# Changing an antibody Fv against GldH

Our target was the gliding motility protein GldH from Cytophagales.

Target sequence: MFLLFGLFSCDRSRIFEEYRALDSKTWNVQDTISFEFPYPIEDGETILGIRYNQDYEYRNLYVRYFLKDSLGNNIENQLLEIPLFESTSGKPIGKGYGSTFTKYDTIPLVTQEKFHSIQFLQYMRIDDLVGIEAVGVKKVKR

Starting Fv, with the heavy and light chains each numbered sequentially: VH: EVTLKESGPALVKPTQTLTLTCTFSGFSLDDKNIGVGWIRQPPGKALEWLANIDYKDKKDYNPSLKNRLTISKDTSKNQVVLTMTNMDPVDTATYYCARLFLRDFDVWGQGTMVTVSS VL: DIQMTQSPSSLSASVGDRVTITCLASEDLKVYVAWYQQKPGKAPKLLIYALNTLQSGVPSRFSGSGSGTDYTLTISSLQPEDFATYYCQQALSSSPTFGGGTKVEIK

Backbone model:
């Protein structure tokens, strides 16, 4: 019941929205963040959400995403550059209250194929990436 | 444009210490996504990674050679220096420095050939 | 240390051939795999990083694939300028390692 209610939110015909909180607000290089969809979705936008704080010492976040089919085969794998802080002012680009911010970015998917899951890995130069609090995915209809 | 250039002696005698300098332009080691690494290649053989250094002075060494290697940087001069002690004829190789962008060596110097012989 | 076993060590091929080069890693590399091309007398050149992402300026006939411990570089239609030695590299650990190389020669 609650998950179905979240799928039918009025906000942009939302179909799916989930978040994964990261232990100790740290994204380790080997931590695969996975989301499985209850239904294959033919159309709409897939939106990456990054929750972060002022302890994040880079301006950008490099994230690799993987689309997988129902059998777990890789459909698409691309690198994303996600700006988190403005280059001139140093202000957070994401929206938030207090010292925590969330930034949303539409994933520029190439494939037209249906996919059943999406996974994320951080591709920064550091193994323990401090200052990332959560990673989330939204699926919305156009 | 990003460039790197290796400099140092072409000939070293066994037991001597090799010192190589990588001079680069088009980027800075103040960039938190950037490092510089050294890779060597004996004639006709495979690539072998030696050492990396990044903006925080974090140093990583090939475990099989770490007792012989020292890497350092001078950010104001855009230079990275590799020192390798107790050189032996098996260390004869072309030595490359390369920019480490995130986790990959995306730009390489031309390399410098170092021959170790008596 | 993560070991990279590359095969074959050499191969002969003709222009227009599809060429496949394999690397086996001693552990799951996720996406942390790169491929380099080296022509005689020249420095290595990054072709592919993060499993399957082409470096800028690299022709689309090059592709990378794989998962777990098995990784492949494919050249879909070999060109004269592709005769070179190719190296895989794991970028997962702070001590990167290279495969032994695959020399692609003219048949």
């Amino acid at each position: 019941m609650f998950l179905l209610f979240g799928l039918f939110s009025c906000d942009r015909s939302r179909i799916f929205e989930e978040y994964r909180a990261l232990d100790s607000k740290t994204w380790n290089v080997q931590d695969t963040i996975s989301f499985e969809f209850p239904y294959p979705i033919e159309d709409g936008e897939t939106i990456l959400g990054i929750r972060y704080n002022q302890d994040y010492e880079y301006r950008n976040l490099y994230v690799r995403y993987f689309l997988k089919d129902s059998l777990g085969n890789n459909i698409e794998n691309q690198l994303l550059e996600i700006p988190l802080f403005e280059s001139t002012s140093g202000k957070p680009i994401g929206k938030g209250y207090g010292s925590t911010f969330t930034k949303y970015d539409t994933i520029p998917l190439v494939t037209q194929e249906k996919f059943h899951s999406i996974q994320f890995l951080q591709y920064m130069r550091i193994d323990d990436l401090v200052g990332i609090e959560a990673v989330g995915v939204k699926k919305v209809k156009r | 444009e990003v460039t790197l250039k290796e400099s140092g002696p072409a000939l070293v005698k066994p037991t001597q210490t090799l010192t190589l300098t990588c001079t680069f332009s088009g980027f800075s080691l103040d960039d938190k996504n950037i490092g510089v690494g050294w890779i060597r290649q004996p004639p006709g053989k495979a690539l072998e990674w030696l050492a990396n250094i990044d903006y925080k002075d974090k140093k990583d060494y090939n475990p099989s050679l770490k007792n012989r290697l020292t890497i350092s940087k001078d950010t104001s001069k855009n230079q990275v220096v590799l020192t390798m002690t107790n050189m032996d004829p098996v260390d004869t190789a072309t030595y490359y420095c390369a920019r480490l962008f995130l986790r990959d060596f995306d730009v390489w110097g031309q390399g410098t050939m170092v021959t170790v012989s008596s | 240390d993560i070991q990279m076993t590359q095969s074959p060590s050499s191969l002969s091929a003709s222009v227009g051939d599809r060429v496949t080069i394999t690397c086996l890693a001693s552990e799951d590399l996720k996406v942390y795999v790169a491929w380099y091309q080296q022509k005689p007398g020249k420095a290595p050149k990054l072709l592919i990083y993060a499993l399957n992402t082409l470096q800028s300026g690299v022709p689309s006939r090059f592709s990378g694939s794989g998962s777990g411990t098995d990784y492949t570089l494919t050249i879909s239609s070999l060109q004269p300028e592709d005769f070179a030695t190719y190296y895989c590299q794991q970028a997962l650990s702070s001590s990167p390692t290279f495969g032994g190389g695959t020399k692609v020669e003219i048949k």

Every structure and outcome here was predicted by computation, and none was measured in an experiment.

## Heavy aspartate 54 to glutamate

Heavy aspartate 54 to glutamate was worth a look, because it left predicted binding about the same. Heavy Asp54 had rested against target Arg125 and formed a salt bridge with it. The longer glutamate kept the bridge without the packing, which suggested that either acid could serve here. The starting design remained the template, the best design so far, on which the next variant was built.

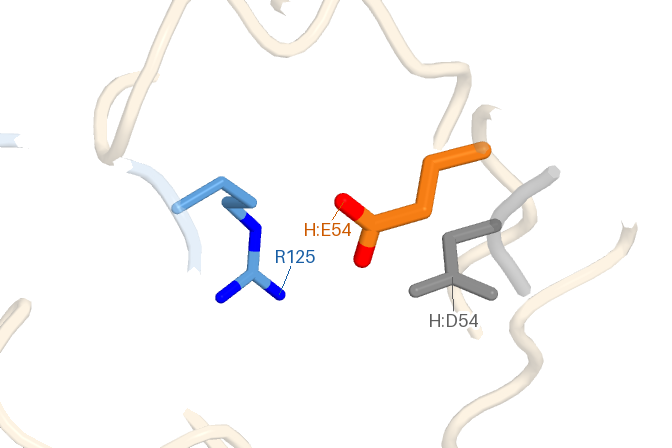
Heavy aspartate 54 to glutamate beside target Arg125, with the old side chain in gray, the new one in orange and the target in blue. Each close-up shows one of several predicted models, with close polar atoms joined by dashes; a bond that most other predictions lack is treated as absent in the text.

## Heavy aspartate 54 to asparagine, light leucine 51 to histidine

For heavy aspartate 54 to asparagine with light leucine 51 to histidine, the prediction was impaired binding. The neutral asparagine lost the salt bridge to target Arg125 and found no lasting partner. Light His51 made a hydrogen bond to target Asn77, which leucine had only grazed. The lost charge pair may have outweighed that gain, although neither change was tested alone. The template stayed.

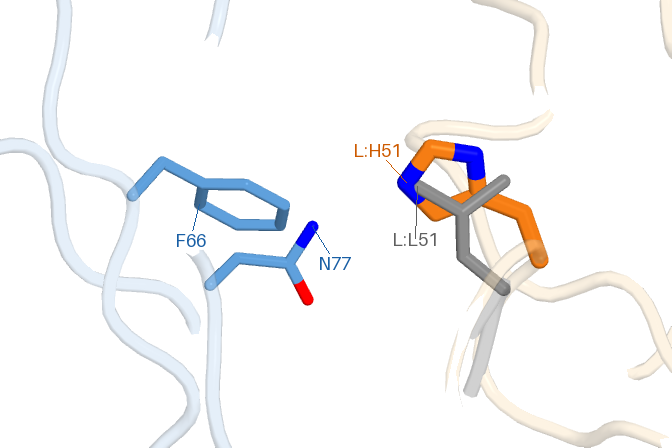
Light leucine 51 to histidine, with target Phe66 and Asn77.

## Heavy aspartate 54 to tryptophan, light tyrosine 32 to isoleucine, light alanine 50 to tryptophan

The variant combining heavy aspartate 54 to tryptophan, light tyrosine 32 to isoleucine and light alanine 50 to tryptophan was classed as greatly reducing predicted affinity. It could not be placed reliably on the target, so we had only the old contacts to go on.

Heavy Asp54 had paired with target Arg125. Light Tyr32 had hydrogen-bonded to the backbone of target Val29 and Gln122, and light Ala50 had sat against target Arg64 and Tyr123. Lost polar bonds, or crowding where a methyl group had fitted, were plausible causes. None of these changes was kept.

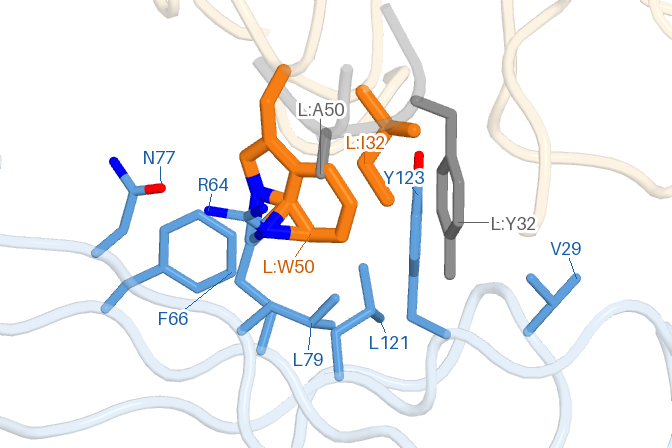
Light alanine 50 to tryptophan and light tyrosine 32 to isoleucine, near target Val29, Arg64 and Tyr123.

## Heavy leucine 102 to histidine, heavy aspartate 104 to tryptophan

When heavy leucine 102 to histidine and heavy aspartate 104 to tryptophan were introduced, the computed verdict was severe impairment. In the template's CDR-H3, Leu102 lay against target Tyr62, and Asp104 hydrogen-bonded to target Tyr123. No trustworthy complex emerged for the variant. A polar ring may have suited the first contact poorly, and a bulky indole could not accept a hydrogen bond as a carboxylate does. Both changes were dropped.

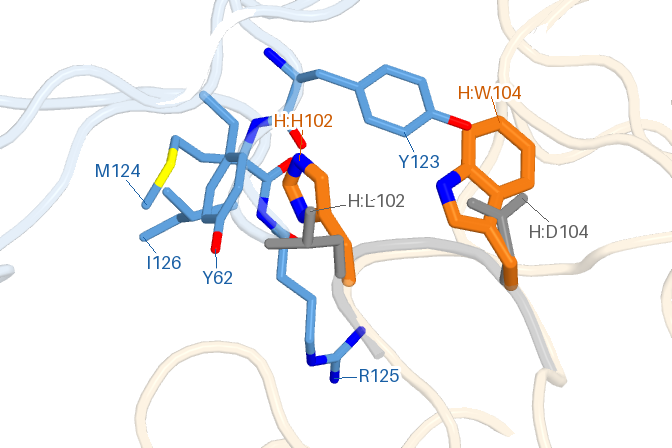
Heavy leucine 102 to histidine and heavy aspartate 104 to tryptophan, laid onto the template's pose near target Tyr62, Tyr123 and Arg125.

## Light lysine 30 to tyrosine, light valine 31 to tyrosine, light leucine 92 to histidine

With lysine 30 to tyrosine, valine 31 to tyrosine and leucine 92 to histidine engineered into the light chain, the target was predicted to find the Fv an essentially unchanged partner. Light Tyr30 still touched target Gln30 but let go of Leu121. Light Tyr31 stayed on target Phe66 and Leu121, trading contact with Arg64 and Tyr123 for a hydrogen bond to Lys68. Light His92 reached target Val29 as well as Gln30. Gains and losses apparently balanced, and the template stood.

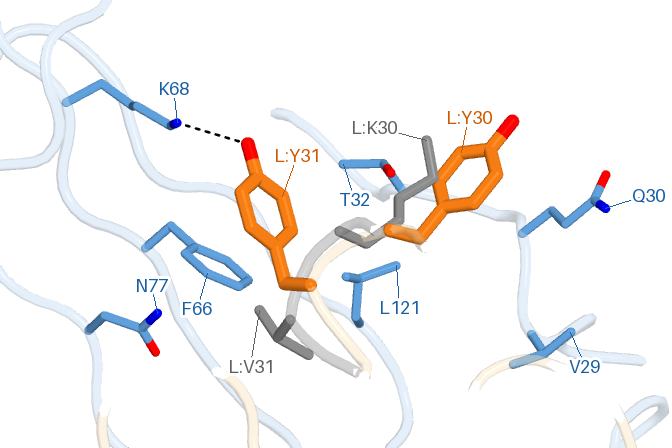
Light valine 31 to tyrosine and light lysine 30 to tyrosine, with target Gln30, Phe66, Lys68 and Leu121.

## Heavy lysine 32 to valine, heavy aspartate 54 to glutamine, heavy arginine 103 to isoleucine

The heavy-chain changes lysine 32 to valine, aspartate 54 to glutamine and arginine 103 to isoleucine deserved a look, because together they sharply impaired predicted binding. Heavy Lys32 had bonded to the backbone of target Glu57. Heavy Arg103 had bonded to the backbone of target Met124 and formed a salt bridge with Asp127, close to the bridge between heavy Asp54 and target Arg125. Removing these charges at once probably cost too much, but there was no dependable structure to confirm it. The template was retained.

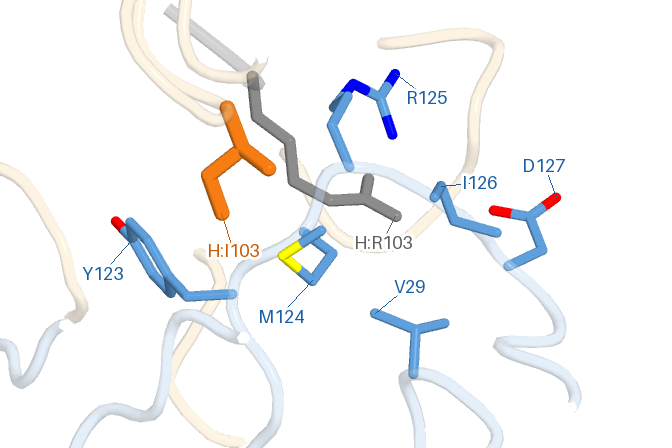
Heavy arginine 103 to isoleucine, with target Val29, Met124 and Asp127.

## Heavy lysine 32 to glutamate, light asparagine 52 to aspartate

For heavy lysine 32 to glutamate with light asparagine 52 to aspartate, the prediction was improved binding. The lysine had lain along target Glu57 and Tyr58. The glutamate instead packed against target Tyr58 and Arg59 and hydrogen-bonded to the backbone of Arg59 and Asn60. Backbone NH groups are natural partners for a carboxylate, and the neighbouring arginine may also have favored a negative charge.

Light Asp52, meanwhile, turned simple contact with target Asn77 into a hydrogen bond. Either change could have been responsible, and both went into the new template.

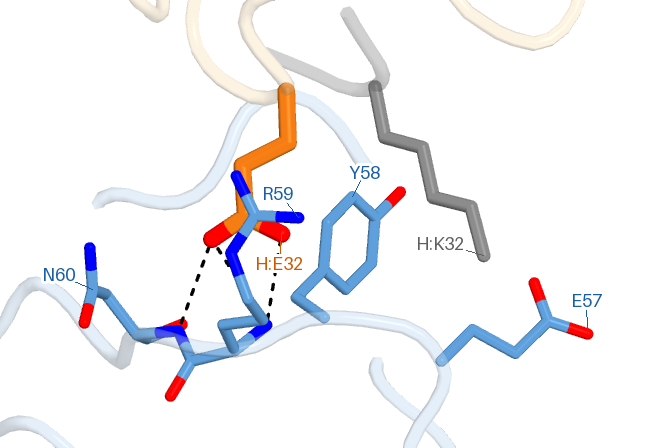
Heavy lysine 32 to glutamate, with target Glu57, Tyr58, Arg59 and Asn60.

## Heavy glutamate 32 to valine, heavy leucine 102 to glutamate, light leucine 92 to serine

The variant with heavy glutamate 32 to valine, heavy leucine 102 to glutamate and light leucine 92 to serine was predicted to be strongly affinity-reducing. Its position on the target was uncertain, so any explanation was an inference. Valine could not reproduce the side-chain bonds to target Arg59 and Asn60. Glutamate put a charge where heavy Leu102 had met target Tyr62 and Tyr123, and serine offered less surface to target Val29 and Gln30. Nothing was carried forward.

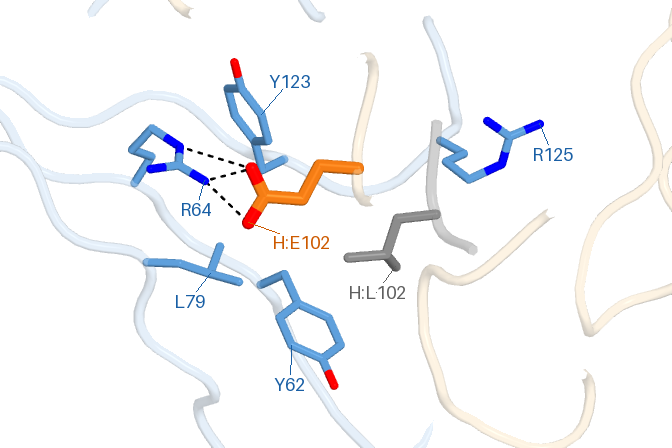
Heavy leucine 102 to glutamate, with target Tyr62, Leu79 and Tyr123.

## Heavy asparagine 33 to glutamine

When heavy asparagine 33 to glutamine was introduced, the verdict for predicted binding was improvement. Like asparagine, glutamine packed against target Tyr62 and hydrogen-bonded to it, but its backbone now also bonded to target Arg125. Nearby, heavy Glu32 gained a bond to target Asn60, heavy Lys56 met target Tyr58, and heavy Lys58 met target Ile126.

There were losses too, including the salt bridge from heavy Arg103 to target Asp127. Still, this change came alone and earned the credit, perhaps because the extra methylene let the loops settle differently. This variant became the template.

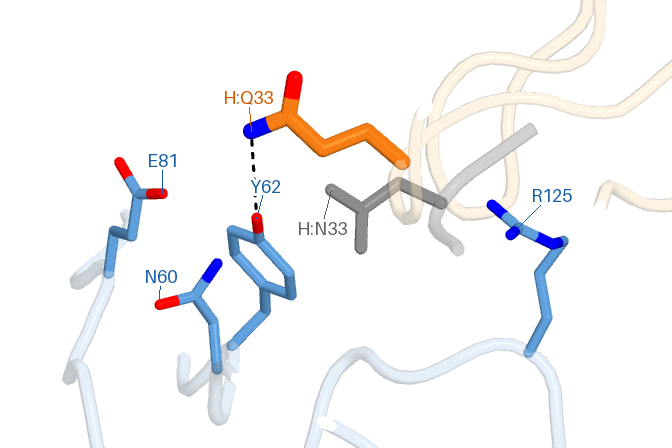
Heavy asparagine 33 to glutamine, with target Asn60, Tyr62, Glu81 and Arg125.

## Light lysine 30 to leucine, light valine 31 to isoleucine, light proline 96 to arginine

With lysine 30 to leucine, valine 31 to isoleucine and proline 96 to arginine built into the light chain, the target was expected to find the Fv a tighter partner. In the template, light Lys30 touched target Gln30, and light Val31 touched target Phe66 and Leu121. The leucine added target Leu121, while the isoleucine extended to target Arg64 and Tyr123.

Fuller coverage of this largely hydrophobic patch was a reasonable explanation. Light position 96 made no persistent target contact before or after, though an indirect effect remained possible. All three changes joined the template.

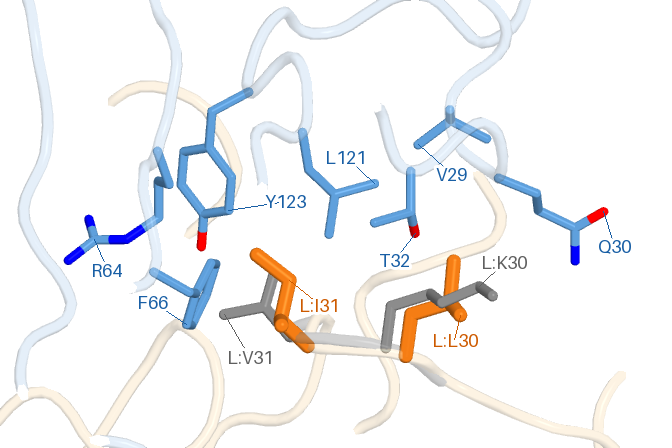
Light valine 31 to isoleucine and light lysine 30 to leucine, with target Gln30, Arg64, Phe66, Leu121 and Tyr123.

## Heavy glutamate 32 to leucine, light tyrosine 32 to valine

Heavy glutamate 32 to leucine with light tyrosine 32 to valine merited attention, because it greatly weakened modelled binding. Heavy Leu32 still lay against target Tyr58 and Tyr62 but lost the bonds to the backbone of Arg59 and Asn60. Light Val32 kept contact with target Tyr123 but lost the bonds to the backbone of Val29 and Gln122. The remaining packing apparently could not make up for the combined loss, and the template stayed.

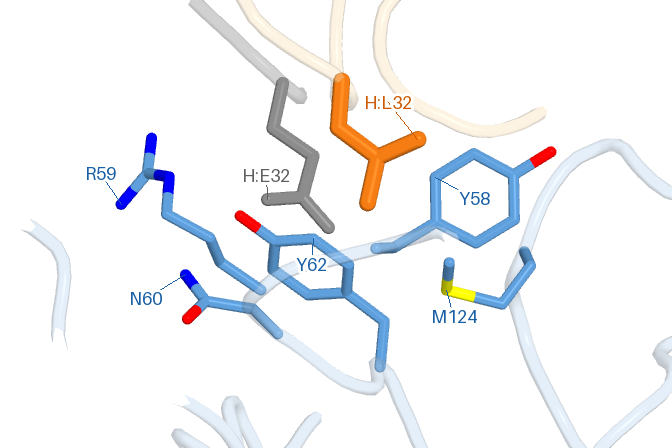
Heavy glutamate 32 to leucine, with target Tyr58, Arg59, Asn60 and Tyr62.

## Heavy glutamate 32 to lysine, heavy tyrosine 55 to histidine

For heavy glutamate 32 to lysine with heavy tyrosine 55 to histidine, the calculation returned much poorer binding. The lysine went back to the backbone of target Glu57, giving up glutamate's bonds and bringing a positive charge close to target Arg59. Heavy His55 only brushed target Tyr58, where the tyrosine had packed. Repulsion and lost aromatic contact may both have contributed, despite a new salt bridge from heavy Lys56 to target Glu57. Neither change was kept.

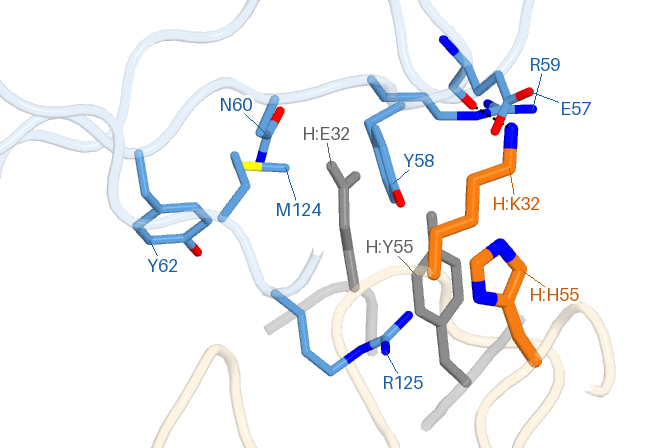
Heavy glutamate 32 to lysine and heavy tyrosine 55 to histidine, with target Glu57, Tyr58, Arg59 and Arg125.

## Light tyrosine 32 to serine

Light tyrosine 32 to serine was classed as reducing predicted affinity. The tyrosine had laid its ring against target Val29 and Tyr123 while bonding to the backbone of Val29 and Gln122. Serine also has a hydroxyl, but it made none of those bonds and scarcely reached target Tyr123. Light Ile31 and Ala50 lost their packing on that residue as well. This single change suggested that the position needed the ring's bulk and reach. The template kept its tyrosine.

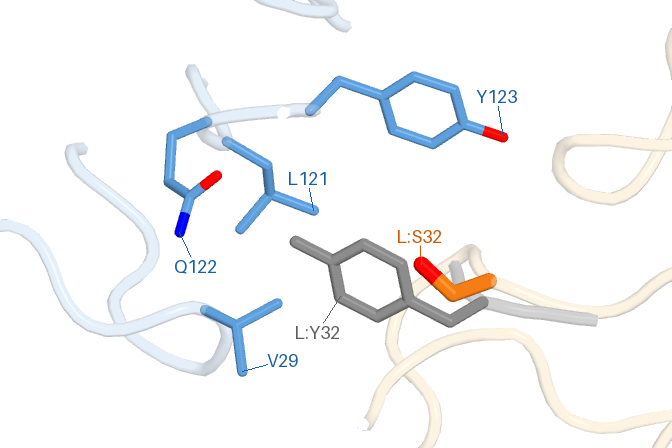
Light tyrosine 32 to serine, with target Val29, Leu121, Gln122 and Tyr123.

## Heavy glutamate 32 to aspartate, heavy lysine 56 to arginine, light aspartate 28 to serine

When heavy glutamate 32 to aspartate, heavy lysine 56 to arginine and light aspartate 28 to serine were introduced, the computed verdict was impairment. Heavy Asp32 kept the bonds to the backbone of target Arg59 and Asn60 and added a salt bridge to Arg59, though it left Tyr58. Heavy Arg56 preserved lysine's contacts with target Glu57 and Tyr58, and light position 28 had no stable target contact in either form.

Elsewhere, heavy Lys58 and Leu102 lost hydrogen bonds to target Arg125, but other bonds appeared. The contacts did not clearly explain this result. The template was unchanged.

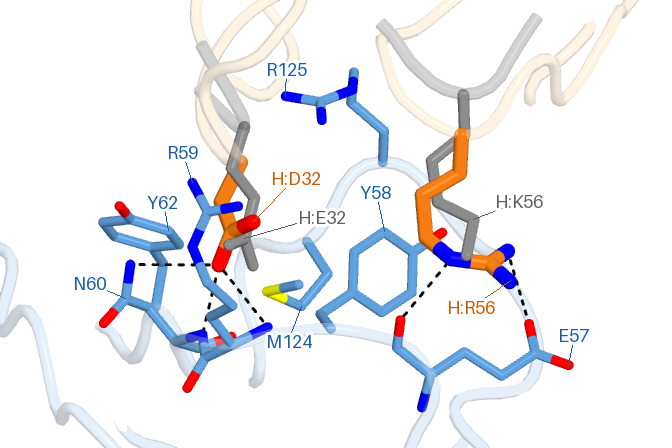
Heavy glutamate 32 to aspartate and heavy lysine 56 to arginine, with target Glu57, Tyr58, Arg59 and Asn60.

## Heavy glutamine 33 to glycine, heavy glycine 35 to alanine

With glutamine 33 to glycine and glycine 35 to alanine engineered into the heavy chain, the Fv was predicted to be about as tight a partner as before. Heavy Gly33 gave up the packing on target Tyr62 but kept its backbone bond to Arg125. Heavy Ala35 pressed against that arginine, which glycine had hardly reached, and the backbone of heavy Ile34 bonded to it, while heavy Asp54 lost its salt bridge. The exchange seemed roughly even, and the template stayed.

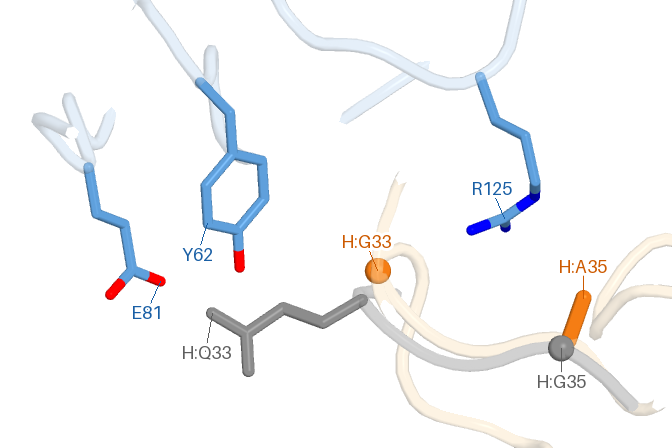
Heavy glutamine 33 to glycine and heavy glycine 35 to alanine, with target Tyr62, Glu81 and Arg125.

## The changes carried forward

The best design overall carried lysine 32 to glutamate and asparagine 33 to glutamine in the heavy chain. Its light chain carried lysine 30 to leucine, valine 31 to isoleucine, asparagine 52 to aspartate and proline 96 to arginine. Its predicted binding was far better than the starting design's, and its interface was modelled with confidence.

Final sequence: VH: EVTLKESGPALVKPTQTLTLTCTFSGFSLDDEQIGVGWIRQPPGKALEWLANIDYKDKKDYNPSLKNRLTISKDTSKNQVVLTMTNMDPVDTATYYCARLFLRDFDVWGQGTMVTVSS VL: DIQMTQSPSSLSASVGDRVTITCLASEDLLIYVAWYQQKPGKAPKLLIYALDTLQSGVPSRFSGSGSGTDYTLTISSLQPEDFATYYCQQALSSSRTFGGGTKVEIK

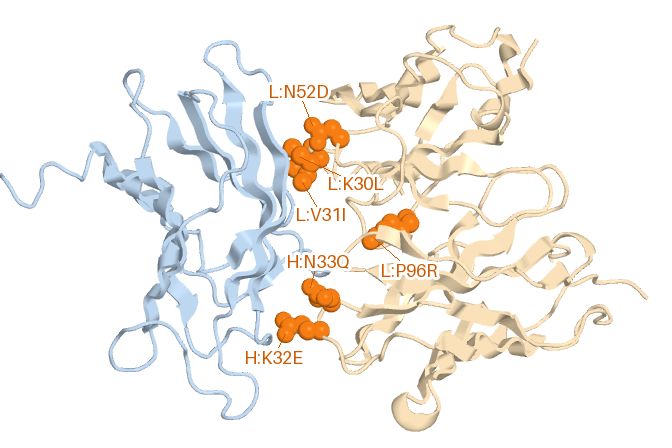
The whole final complex, with the target in pale blue, the binder in pale orange and the side chains that differ from the start as orange spheres.

## What GldH wanted from a binder

On the heavy chain, the predictions favored designs with glutamate at 32, facing the backbone of target Arg59 and Asn60. Variants that replaced it with valine, leucine, lysine or even aspartate all fell back, though each carried other changes. At heavy 33, glutamine beat asparagine, and glycine was tolerated alongside Ala35, so the backbone bond to target Arg125 may have mattered more than the side chain. Either acid served at heavy 54. The favored designs also kept heavy Tyr55 on target Tyr58, and heavy Leu102, Arg103 and Asp104 around target Tyr123.

On the light chain, the predictions favored tyrosine at 32, for both packing and hydrogen bonding. The best design placed aliphatic side chains at light 30 and 31 over target Leu121 and Phe66, a small one at light 50, and a hydrogen-bonding aspartate at light 52 beside target Asn77.

The predictions argued against shrinking light Tyr32 and against swapping side chains that bonded to the target's backbone for purely hydrophobic ones. More tentatively, since the evidence came from combined changes, they also disfavored a neutral residue at heavy 54, a polar one at heavy 102, and tryptophan at heavy 104 or light 50.